# Substitutions in a minibinder against CcmA

The target was the cell shape determination protein CcmA from Elusimicrobiota.

Target sequence: MGFLKKDSDFSSGEHFSVVSAECYFQGTLSVQGSLRVDGTLEGSVDNARHVIVGTDGKIVGDVTAQIVVCGGVIEGNVCADMLEVLAAASIKGDIRAKKMIVEEGGRIDGQCSIGGGEESAASEKEDKTEKDN

Starting binder sequence: SSITLVIEIEKLNDDEWRLNVKVRYGDAEPLARTIVFRKSDGVIRELLKNDDMTVDITLTPKGGVFLLDILITAKDGHELRFRLNIDQ

Structure prediction before any mutation:
């Protein structure tokens, strides 16, 4: 879902990889472009430009990318320039990111470092969250 | 509609940091604030408010970190609480 964009796929100019909902992958993925995870990946993601975890997707392991958009579950550490945590998403582990965007309902359980230096955080998202209209 | 919180933190030098906070909720006017802060500033509290929501930002220096606490409350009862430790 979501990763098959309209006609703008050509404007992104890069290949992409997909772990579909019925797929289970174990190992390390090193991709130069985009990776969409709608199934389960056990292992690490290295050197991606863009990692998208769909609502049903799950990564158990560490993720290193320029941009991470999490709509599902990540259990492991995230190193990114920008991390977006969508509604109902959950990240458990330590995060290193320059910029974070957190949607209502998104959760982060772990310690966060932001910016050029090291930052440690017991980051929590919302506690009592109601969905919008 | 949902609450969206955007945070950017930049270390400016050995003594100063910059925090950018932006909050959107539905068609409400967004609330935004830039805070430059230092270890010596003590507790900084900023309250942003419009007709649709309140954003309560607290930065507390403690030990080797700054504790960032942001509570966003919309008029219809939606809430988002975000807490982050920022290393000094």
């Amino acid at each position: 879902m979501g990763f098959l964009k309209k006609d703008s796929d050509f404007s992104s100019g890069e290949h992409f990889s997909v772990v579909s909902a019925e797929c289970y992958f174990q190992g390390t993925l090193s991709v130069q472009g985009s990776l969409r995870v709608d199934g389960t990946l056990e292992g690490s993601v290295d050197n991606a430009r863009h990692v998208i975890v769909g609502t049903d997707g799950k990564i158990v392991g560490d993720v290193t990318a320029q941009i991470v958009v999490c709509g599902g579950v990540i259990e492991g550490n995230v190193c990114a320039d920008m991390l977006e945590v969508l509604a109902a998403a959950s990240i458990k582990g330590d995060i290193r990111a320059k910029k974070m965007i957190v949607e209502e309902g998104g959760r982060i359980d772990g310690q966060c470092s932001i910016g050029g230096g090291e930052e440690s955080a017991a980051s929590e998202k919302e506690d009592k969250t109601e969905k919008d209209n | 509609s949902s609450i969206t919180l955007v945070i950017e933190i930049e270390k400016l030098n050995d003594d100063e940091w910059r925090l950018n906070v932006k909050v959107r909720y539905g068609d409400a006017e967004p609330l935004a604030r830039t805070i430059v802060f230092r270890k010596s500033d003590g507790v900084i509290r900023e309250l942003l408010k419009n007709d649709d929501m309140t954003v309560d930002i607290t930065l507390t220096p403690k030990g080797g970190v700054f504790l960032l606490d942001i509570l966003i409350t919309a008029k219809d009862g939606h809430e988002l609480r975000f807490r982050l430790n920022i290393d000094q």

All structures and binding outcomes described here were predicted by computation rather than measured.

## 1. Binder position 9

Alanine in place of Ile9 was predicted to help binding greatly relative to the starting design, the first reference. In the binder's first strand, isoleucine had rested against target Ile114, whereas alanine only grazed target Lys98, Ile114 and Gly115. The binder shifted, and its Asp87 gained a backbone hydrogen bond with target Ile114. Removing bulk may have let the backbones approach more closely. This mutant became the reference.

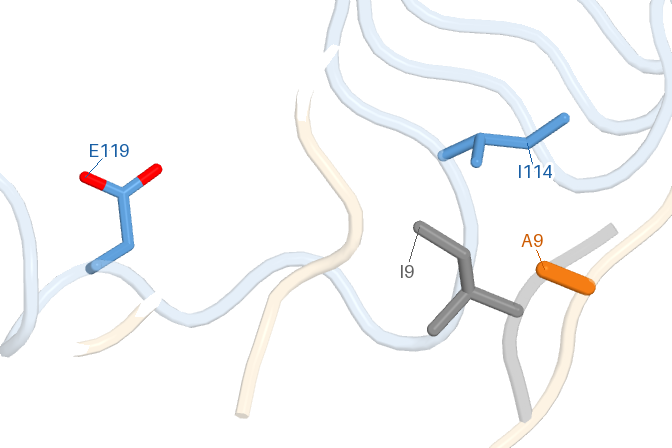
Alanine in place of Ile9, with the old side chain gray, the new one orange, and target Ile114 and Glu119 blue. Only one of the repeated predictions is pictured each time, with dashes for its possible hydrogen bonds; the discussion ignores those that don't recur across predictions.

## 2. Binder positions 3 and 87

With valine in place of Ile3 and glutamate in place of Asp87, predicted binding declined sharply. Loop residue 3 kept its hydrogen bonds to target Glu104. In the seventh strand, residue 87 kept its salt bridge with target Arg96 and met Ser113, but lost hydrogen bonds to the target backbone at Ile114 and Glu118. Binder Ile7, His78 and Phe82 also lost packing contacts. Neither substitution could be blamed alone, and both were dropped.

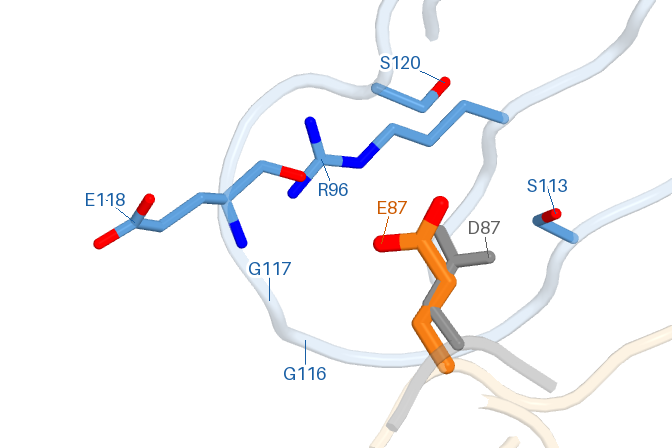
Glutamate in place of Asp87, with target Arg96, Ser113 and Glu118 among the residues drawn.

## 3. Binder positions 4 and 82

By the model's reckoning, the mutant with valine in place of Thr4 and leucine in place of Phe82 bound more strongly than the reference. Valine, like threonine, only brushed target residues 101 to 103. Phenylalanine had lain against target Met100, Val102 and Ile108, while leucine scarcely reached the latter two. Binder Asp87 also lost its backbone bond to target Ile114. These thinner contacts did not explain the gain. Both substitutions were carried forward.

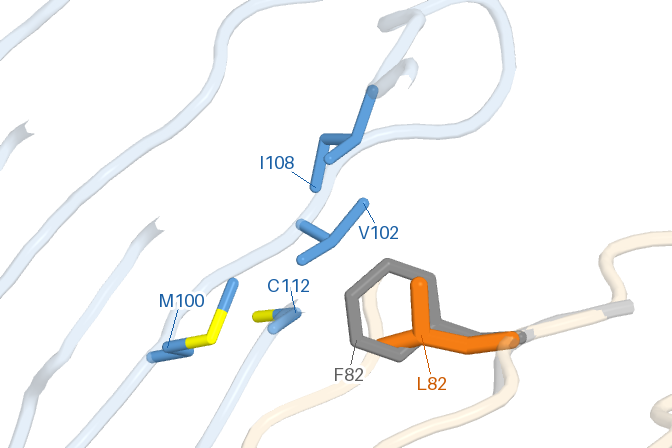
Leucine in place of Phe82, with target Met100, Val102, Ile108 and Cys112.

## 4. Binder positions 9 and 87

Lysine in place of Ala9, together with glycine in place of Asp87, was predicted to be highly detrimental. In the reference, Ala9 made a backbone hydrogen bond with target Lys98 and touched Ile114, while binder Asp87 paired with target Arg96. The mutant could not be placed reliably on the target. Crowding by the long, charged lysine and removal of the acidic side chain were both plausible causes. The reference stood.

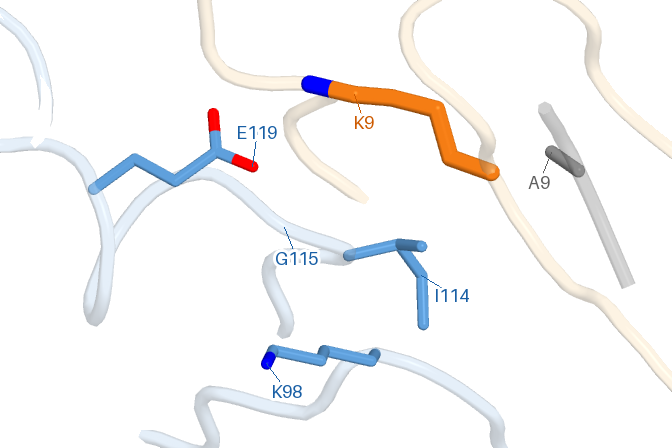
Lysine in place of Ala9, with target Lys98, Ile114, Gly115 and Glu119.

## 5. Binder positions 84 and 87

Set against the reference, the mutant with glycine in place of Leu84 and alanine in place of Asp87 was computed to be roughly equivalent. It gave up leucine's packing against target Cys112 and Ile114, the salt bridge to target Arg96, and binder Ile86's contact with target Ile114. Perhaps in compensation, binder Ile7 met target Met100 and binder Asn85 hydrogen-bonded to target Ser113. Neither substitution was kept.

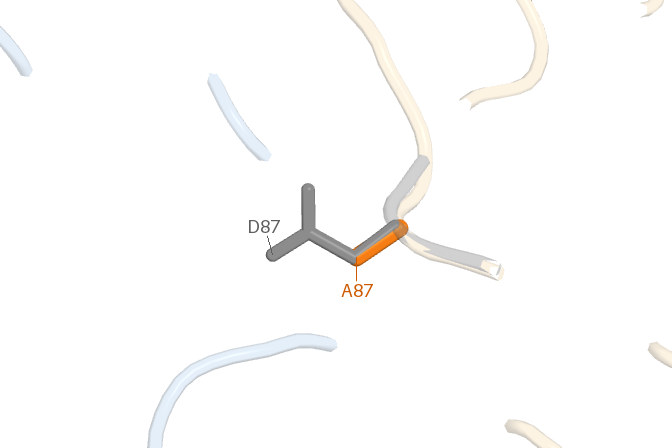
Alanine in place of Asp87, with the old binder laid onto the new pose and no target residue near enough to draw.

## 6. Binder positions 83 and 84

Proline in place of Arg83, with alanine in place of Leu84, appeared in the prediction to help binding. Position 83 stayed in marginal contact with target Cys112. Alanine still sat against that cysteine but no longer against target Ile114, and binder Asn85 and Ile86 lost packing with target Ser113 and Ile114, respectively. A smaller side chain or a more constrained backbone may have suited the seventh strand, although the contacts did not establish why. This mutant became the reference.

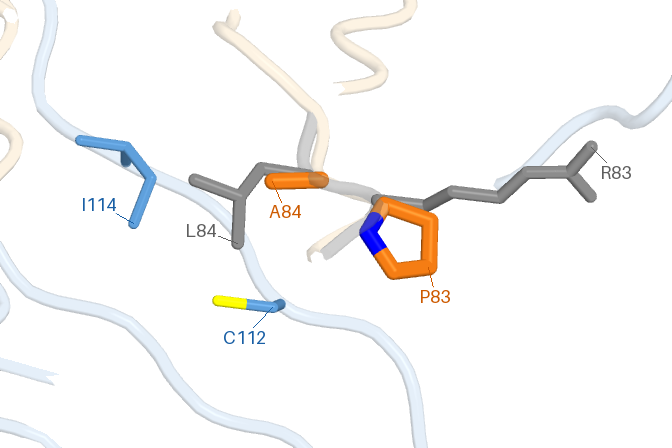
Alanine in place of Leu84 and proline in place of Arg83, with target Cys112 and Ile114 and the old binder laid onto the new pose.

## 7. Binder positions 8 and 62

When aspartate was introduced in place of Glu8 and histidine in place of Lys62, modelled binding held steady. The shorter acid still lay against target Lys99, suggesting that either length served beside this positive residue. Position 62, in the binder's fifth strand, had no persistent target contact before or after. The reference was retained.

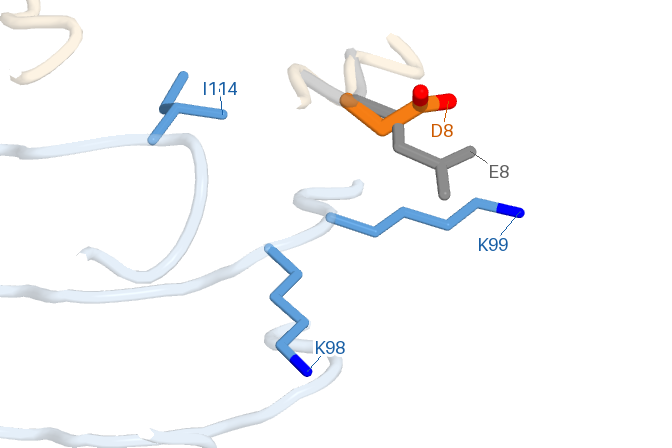
Aspartate in place of Glu8, with target Lys98, Lys99 and Ile114.

## 8. Binder position 11

The model judged the mutant with glutamine in place of Lys11 about as good as the reference. Lysine had only skimmed the target loop at Gly116 and Gly117, and glutamine made no lasting contact. The positive charge probably contributed little at this edge of the interface. The substitution was not adopted.

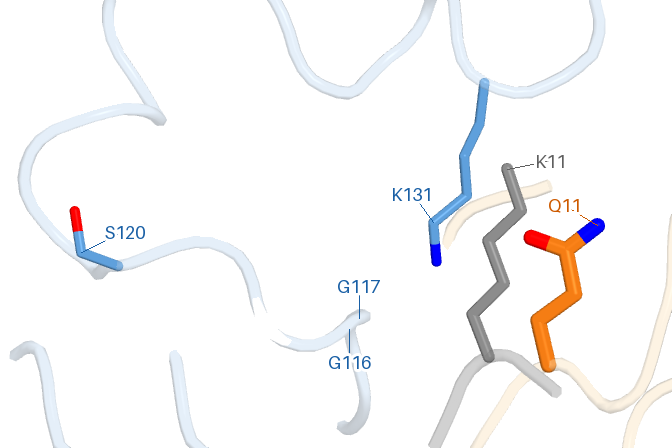
Glutamine in place of Lys11, with target Gly116, Gly117, Ser120 and Lys131.

## 9. Binder positions 85 and 87

Isoleucine in place of Asn85 and glutamate in place of Asp87 were together predicted to be neutral. Isoleucine preserved asparagine's backbone hydrogen bonds with target Cys112 and Ile114 and added packing against target Gln111 and Ser113. Glutamate maintained the salt bridge with target Arg96. The added contact brought no net benefit, and the reference stood.

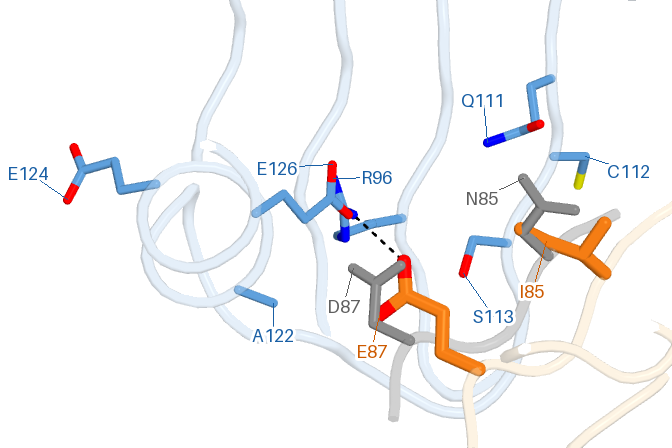
Isoleucine in place of Asn85 and glutamate in place of Asp87, with target residues including Arg96, Gln111 and Ser113.

## 10. Binder positions 5 and 8

Compared with the reference, the mutant with alanine in place of Leu5 and aspartate in place of Glu8 had similar predicted affinity. Residue 5 kept its backbone hydrogen bond with target Val102, an interaction that needs no large side chain, and residue 8 stayed against target Lys99. Binder Leu82 gained packing with target Val102, possibly offsetting the lost bulk. Neither substitution was carried forward.

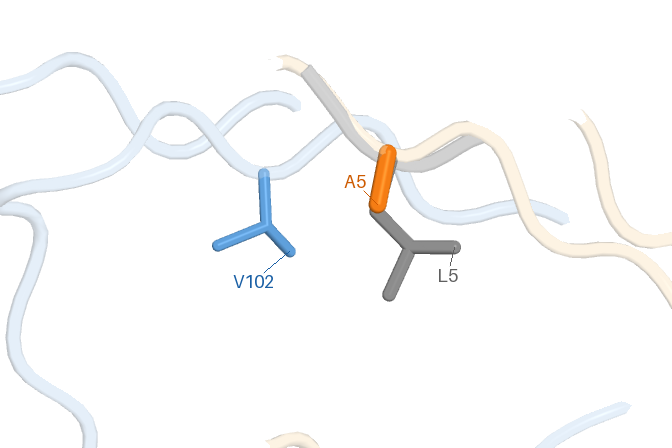
Alanine in place of Leu5, with target Val102.

## 11. Binder positions 6 and 85

Leucine in place of Val6, with tyrosine in place of Asn85, seemed not to matter for predicted binding. Leucine covered target Ile101 as valine had, conserving a hydrophobic pairing. Tyrosine spread over target Gln111, Cys112 and Ser113 while the backbone bonds persisted, suggesting that the main chain mattered most at position 85. The reference was unchanged.

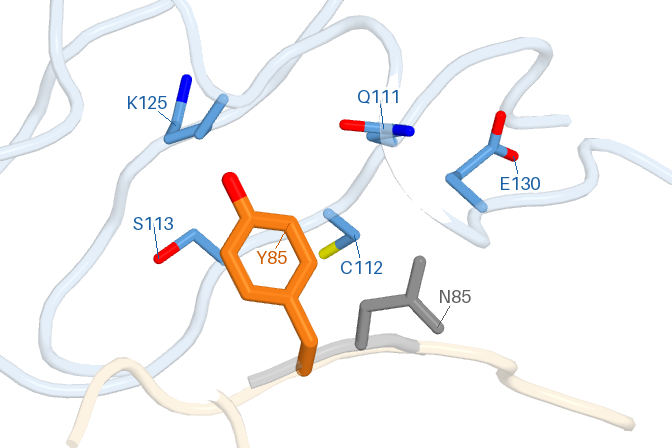
Tyrosine in place of Asn85, with target residues including Gln111, Cys112 and Ser113.

## 12. Binder positions 4 and 87

With leucine in place of Val4 and glutamate in place of Asp87, computed binding stayed level. Leucine settled against target Ile101 and Glu103, which valine had hardly reached, and the salt bridge to target Arg96 survived. Glutamate's repeated tolerance cast suspicion on binder Val3 in mutant 2, although the reference had changed since then. Both substitutions were set aside.

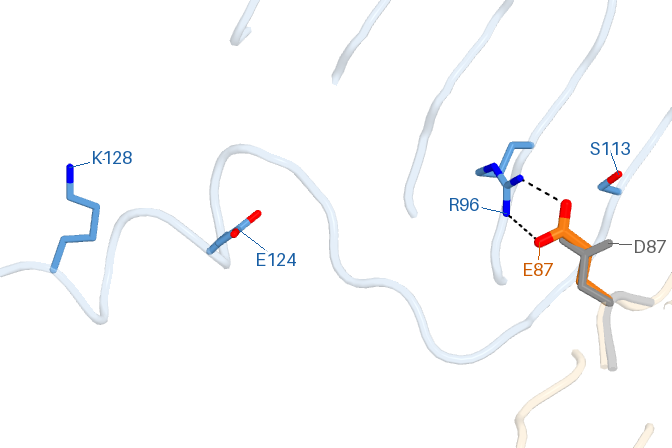
Glutamate in place of Asp87, with target Arg96, Ser113, Glu124 and Lys128.

## 13. Binder positions 7 and 67

By the model's estimate, the mutant with tryptophan in place of Ile7 and histidine in place of Leu67 bound far more weakly. Tryptophan kept isoleucine's backbone bond to target Met100 and its contact with target Ile114, and added packing against that methionine. Position 67, in the sixth strand, had no stable target contact in either form. The contacts left the loss unexplained: the large ring may have strained the fit, or the polar histidine may have disturbed the binder's fold. The reference stood.

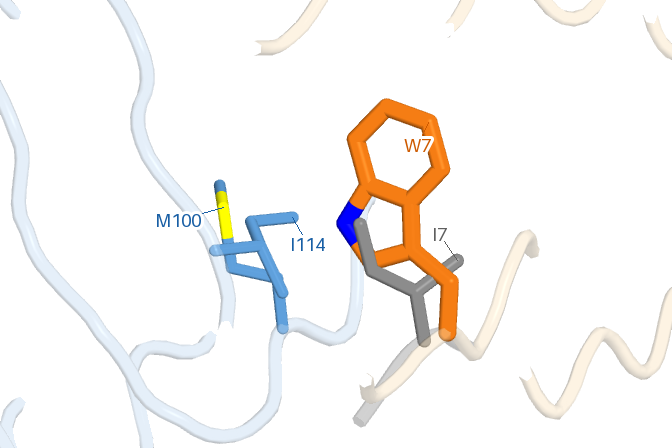
Tryptophan in place of Ile7, with target Met100 and Ile114.

## 14. Binder position 9

Serine in place of Ala9 was predicted to be neutral for binding. It reproduced alanine's backbone hydrogen bond with target Lys98 and its packing against target Ile114. Alongside the isoleucine and lysine results, this suggested that small size mattered more here than hydrophobicity. Alanine was retained.

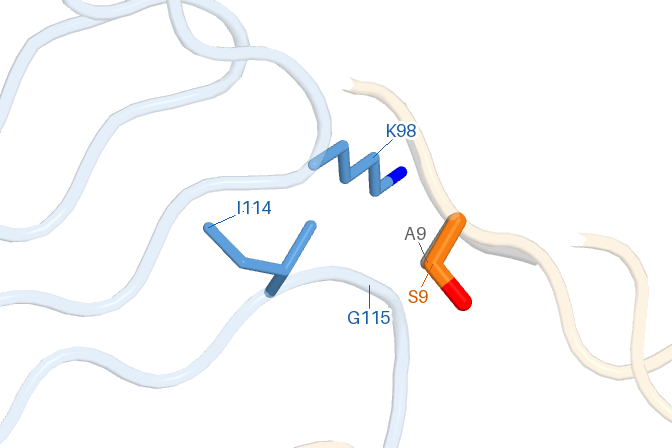
Serine in place of Ala9, with target Lys98, Ile114 and Gly115.

## 15. Binder positions 78 and 85

Set beside the reference, the mutant with lysine in place of His78 and methionine in place of Asn85 was expected to bind about equally well. Lysine stayed against target Glu104 but lacked histidine's hydrogen bond, for which charge attraction may have compensated. Methionine kept the backbone bonds of position 85 and touched target Gln111. The binder shifted on the target, and neither substitution was kept.

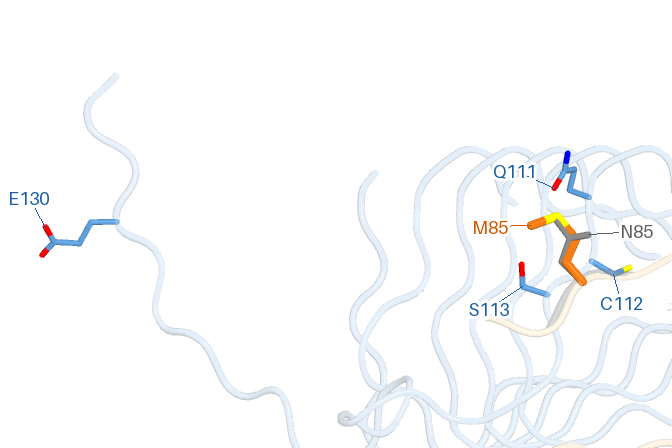
Methionine in place of Asn85, with target Gln111, Cys112, Ser113 and Glu130.

## 16. Binder positions 3 and 9

Asparagine in place of Ile3, with serine in place of Ala9, appeared to hurt modelled binding severely. Serine again preserved alanine's contacts and had been neutral alone, which pointed to position 3. Asparagine still hydrogen-bonded to target Glu104 but lost isoleucine's packing against it. As valine had also accompanied a large decline, this loop position may need a nonpolar side chain of sufficient length. The mutant was discarded.

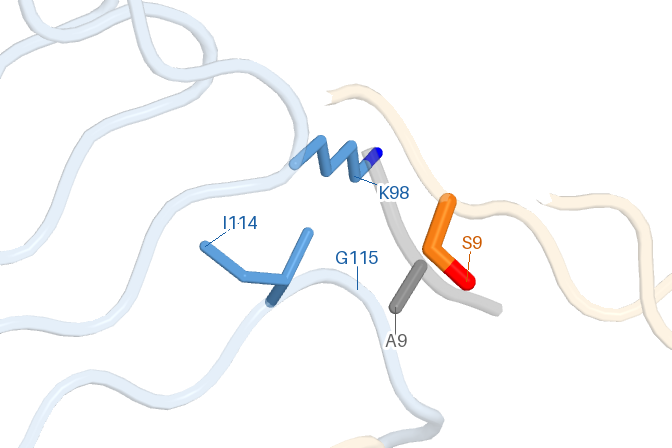
Serine in place of Ala9, shown beside target Lys98, Ile114 and Gly115.

## 17. Binder position 62

When histidine alone was introduced in place of Lys62, predicted binding was essentially unchanged. Neither residue engaged the target consistently, so, as in mutant 7, there was apparently little to gain or lose. The reference was kept.

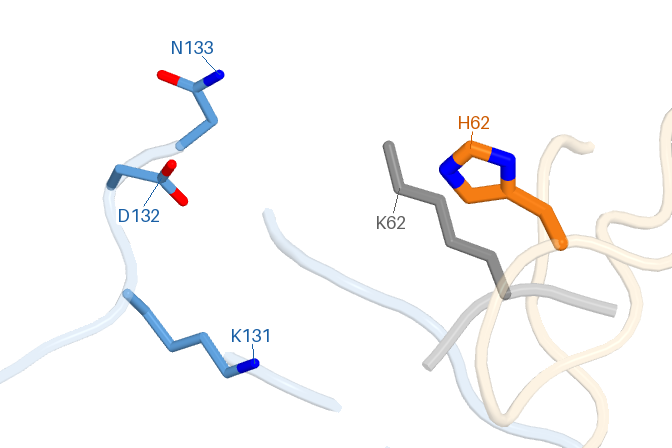
Histidine in place of Lys62, with target Lys131, Asp132 and Asn133.

## 18. Binder positions 85 and 87

The model rated the mutant with glutamate in place of Asn85 and isoleucine in place of Asp87 on a par with the reference. Glutamate kept the backbone bonds and added packing and a hydrogen bond with target Gln111. Isoleucine exchanged the salt bridge with target Arg96 for contact with target Ser113. As in mutant 5, the bridge seemed dispensable when other contacts formed. Neither substitution was adopted.

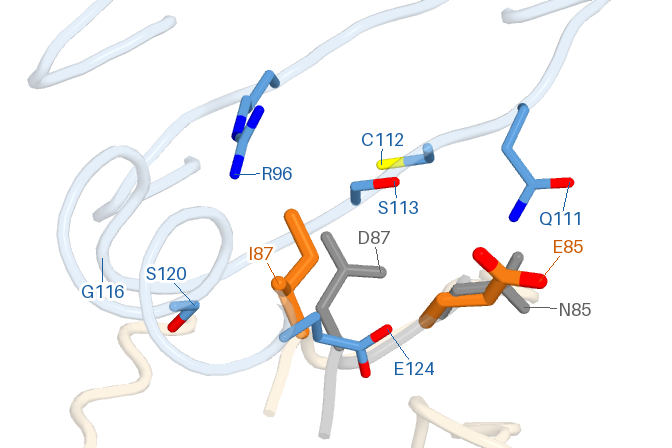
Glutamate in place of Asn85 and isoleucine in place of Asp87, with target residues including Arg96, Gln111 and Ser113.

## What the predictions favored

Mutant 6 was the best design overall, with far stronger predicted binding than the start and a confidently modelled interface. It differed from the start by Val4, Ala9, Leu82, Pro83 and Ala84.

Final binder sequence: SSIVLVIEAEKLNDDEWRLNVKVRYGDAEPLARTIVFRKSDGVIRELLKNDDMTVDITLTPKGGVFLLDILITAKDGHELRLPANIDQ

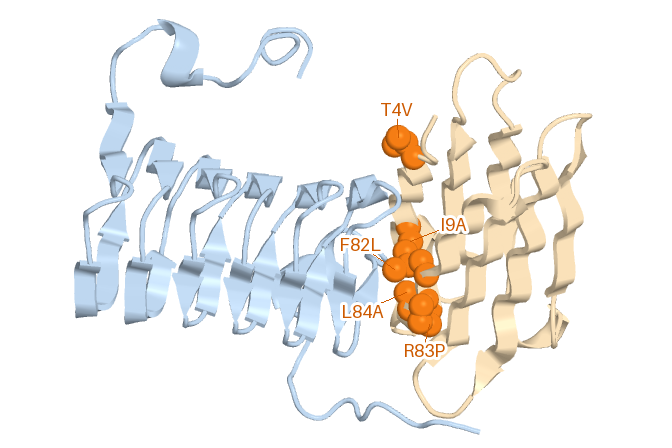
The final complex, with the target pale blue, the binder pale orange and side chains that differ from the start as orange spheres.

The predictions favored backbone pairing along two stretches of the target. Binder residues 3, 5, 7 and 9 bonded to target Glu104, Val102, Met100 and Lys98, respectively, while binder residue 85 bonded to target Cys112 and Ile114.

The clearest side-chain preferences in the binder were alanine or serine at position 9 and isoleucine at position 3. Smaller residues at 82 and 84 accompanied gains, though neither was tested alone. Supporting contacts placed binder aliphatic residues 6, 7 and 80 against target Ile101, Ile114 and Val102, an acid at 8 beside target Lys99, and histidine or lysine at 78 beside target Glu104. Binder position 85 accepted varied side chains, and the acid at 87 appeared replaceable.

The predictions argued against bulk at binder position 9 and against a shorter or polar residue at 3. They also disfavored combining tryptophan at 7 with histidine at 67.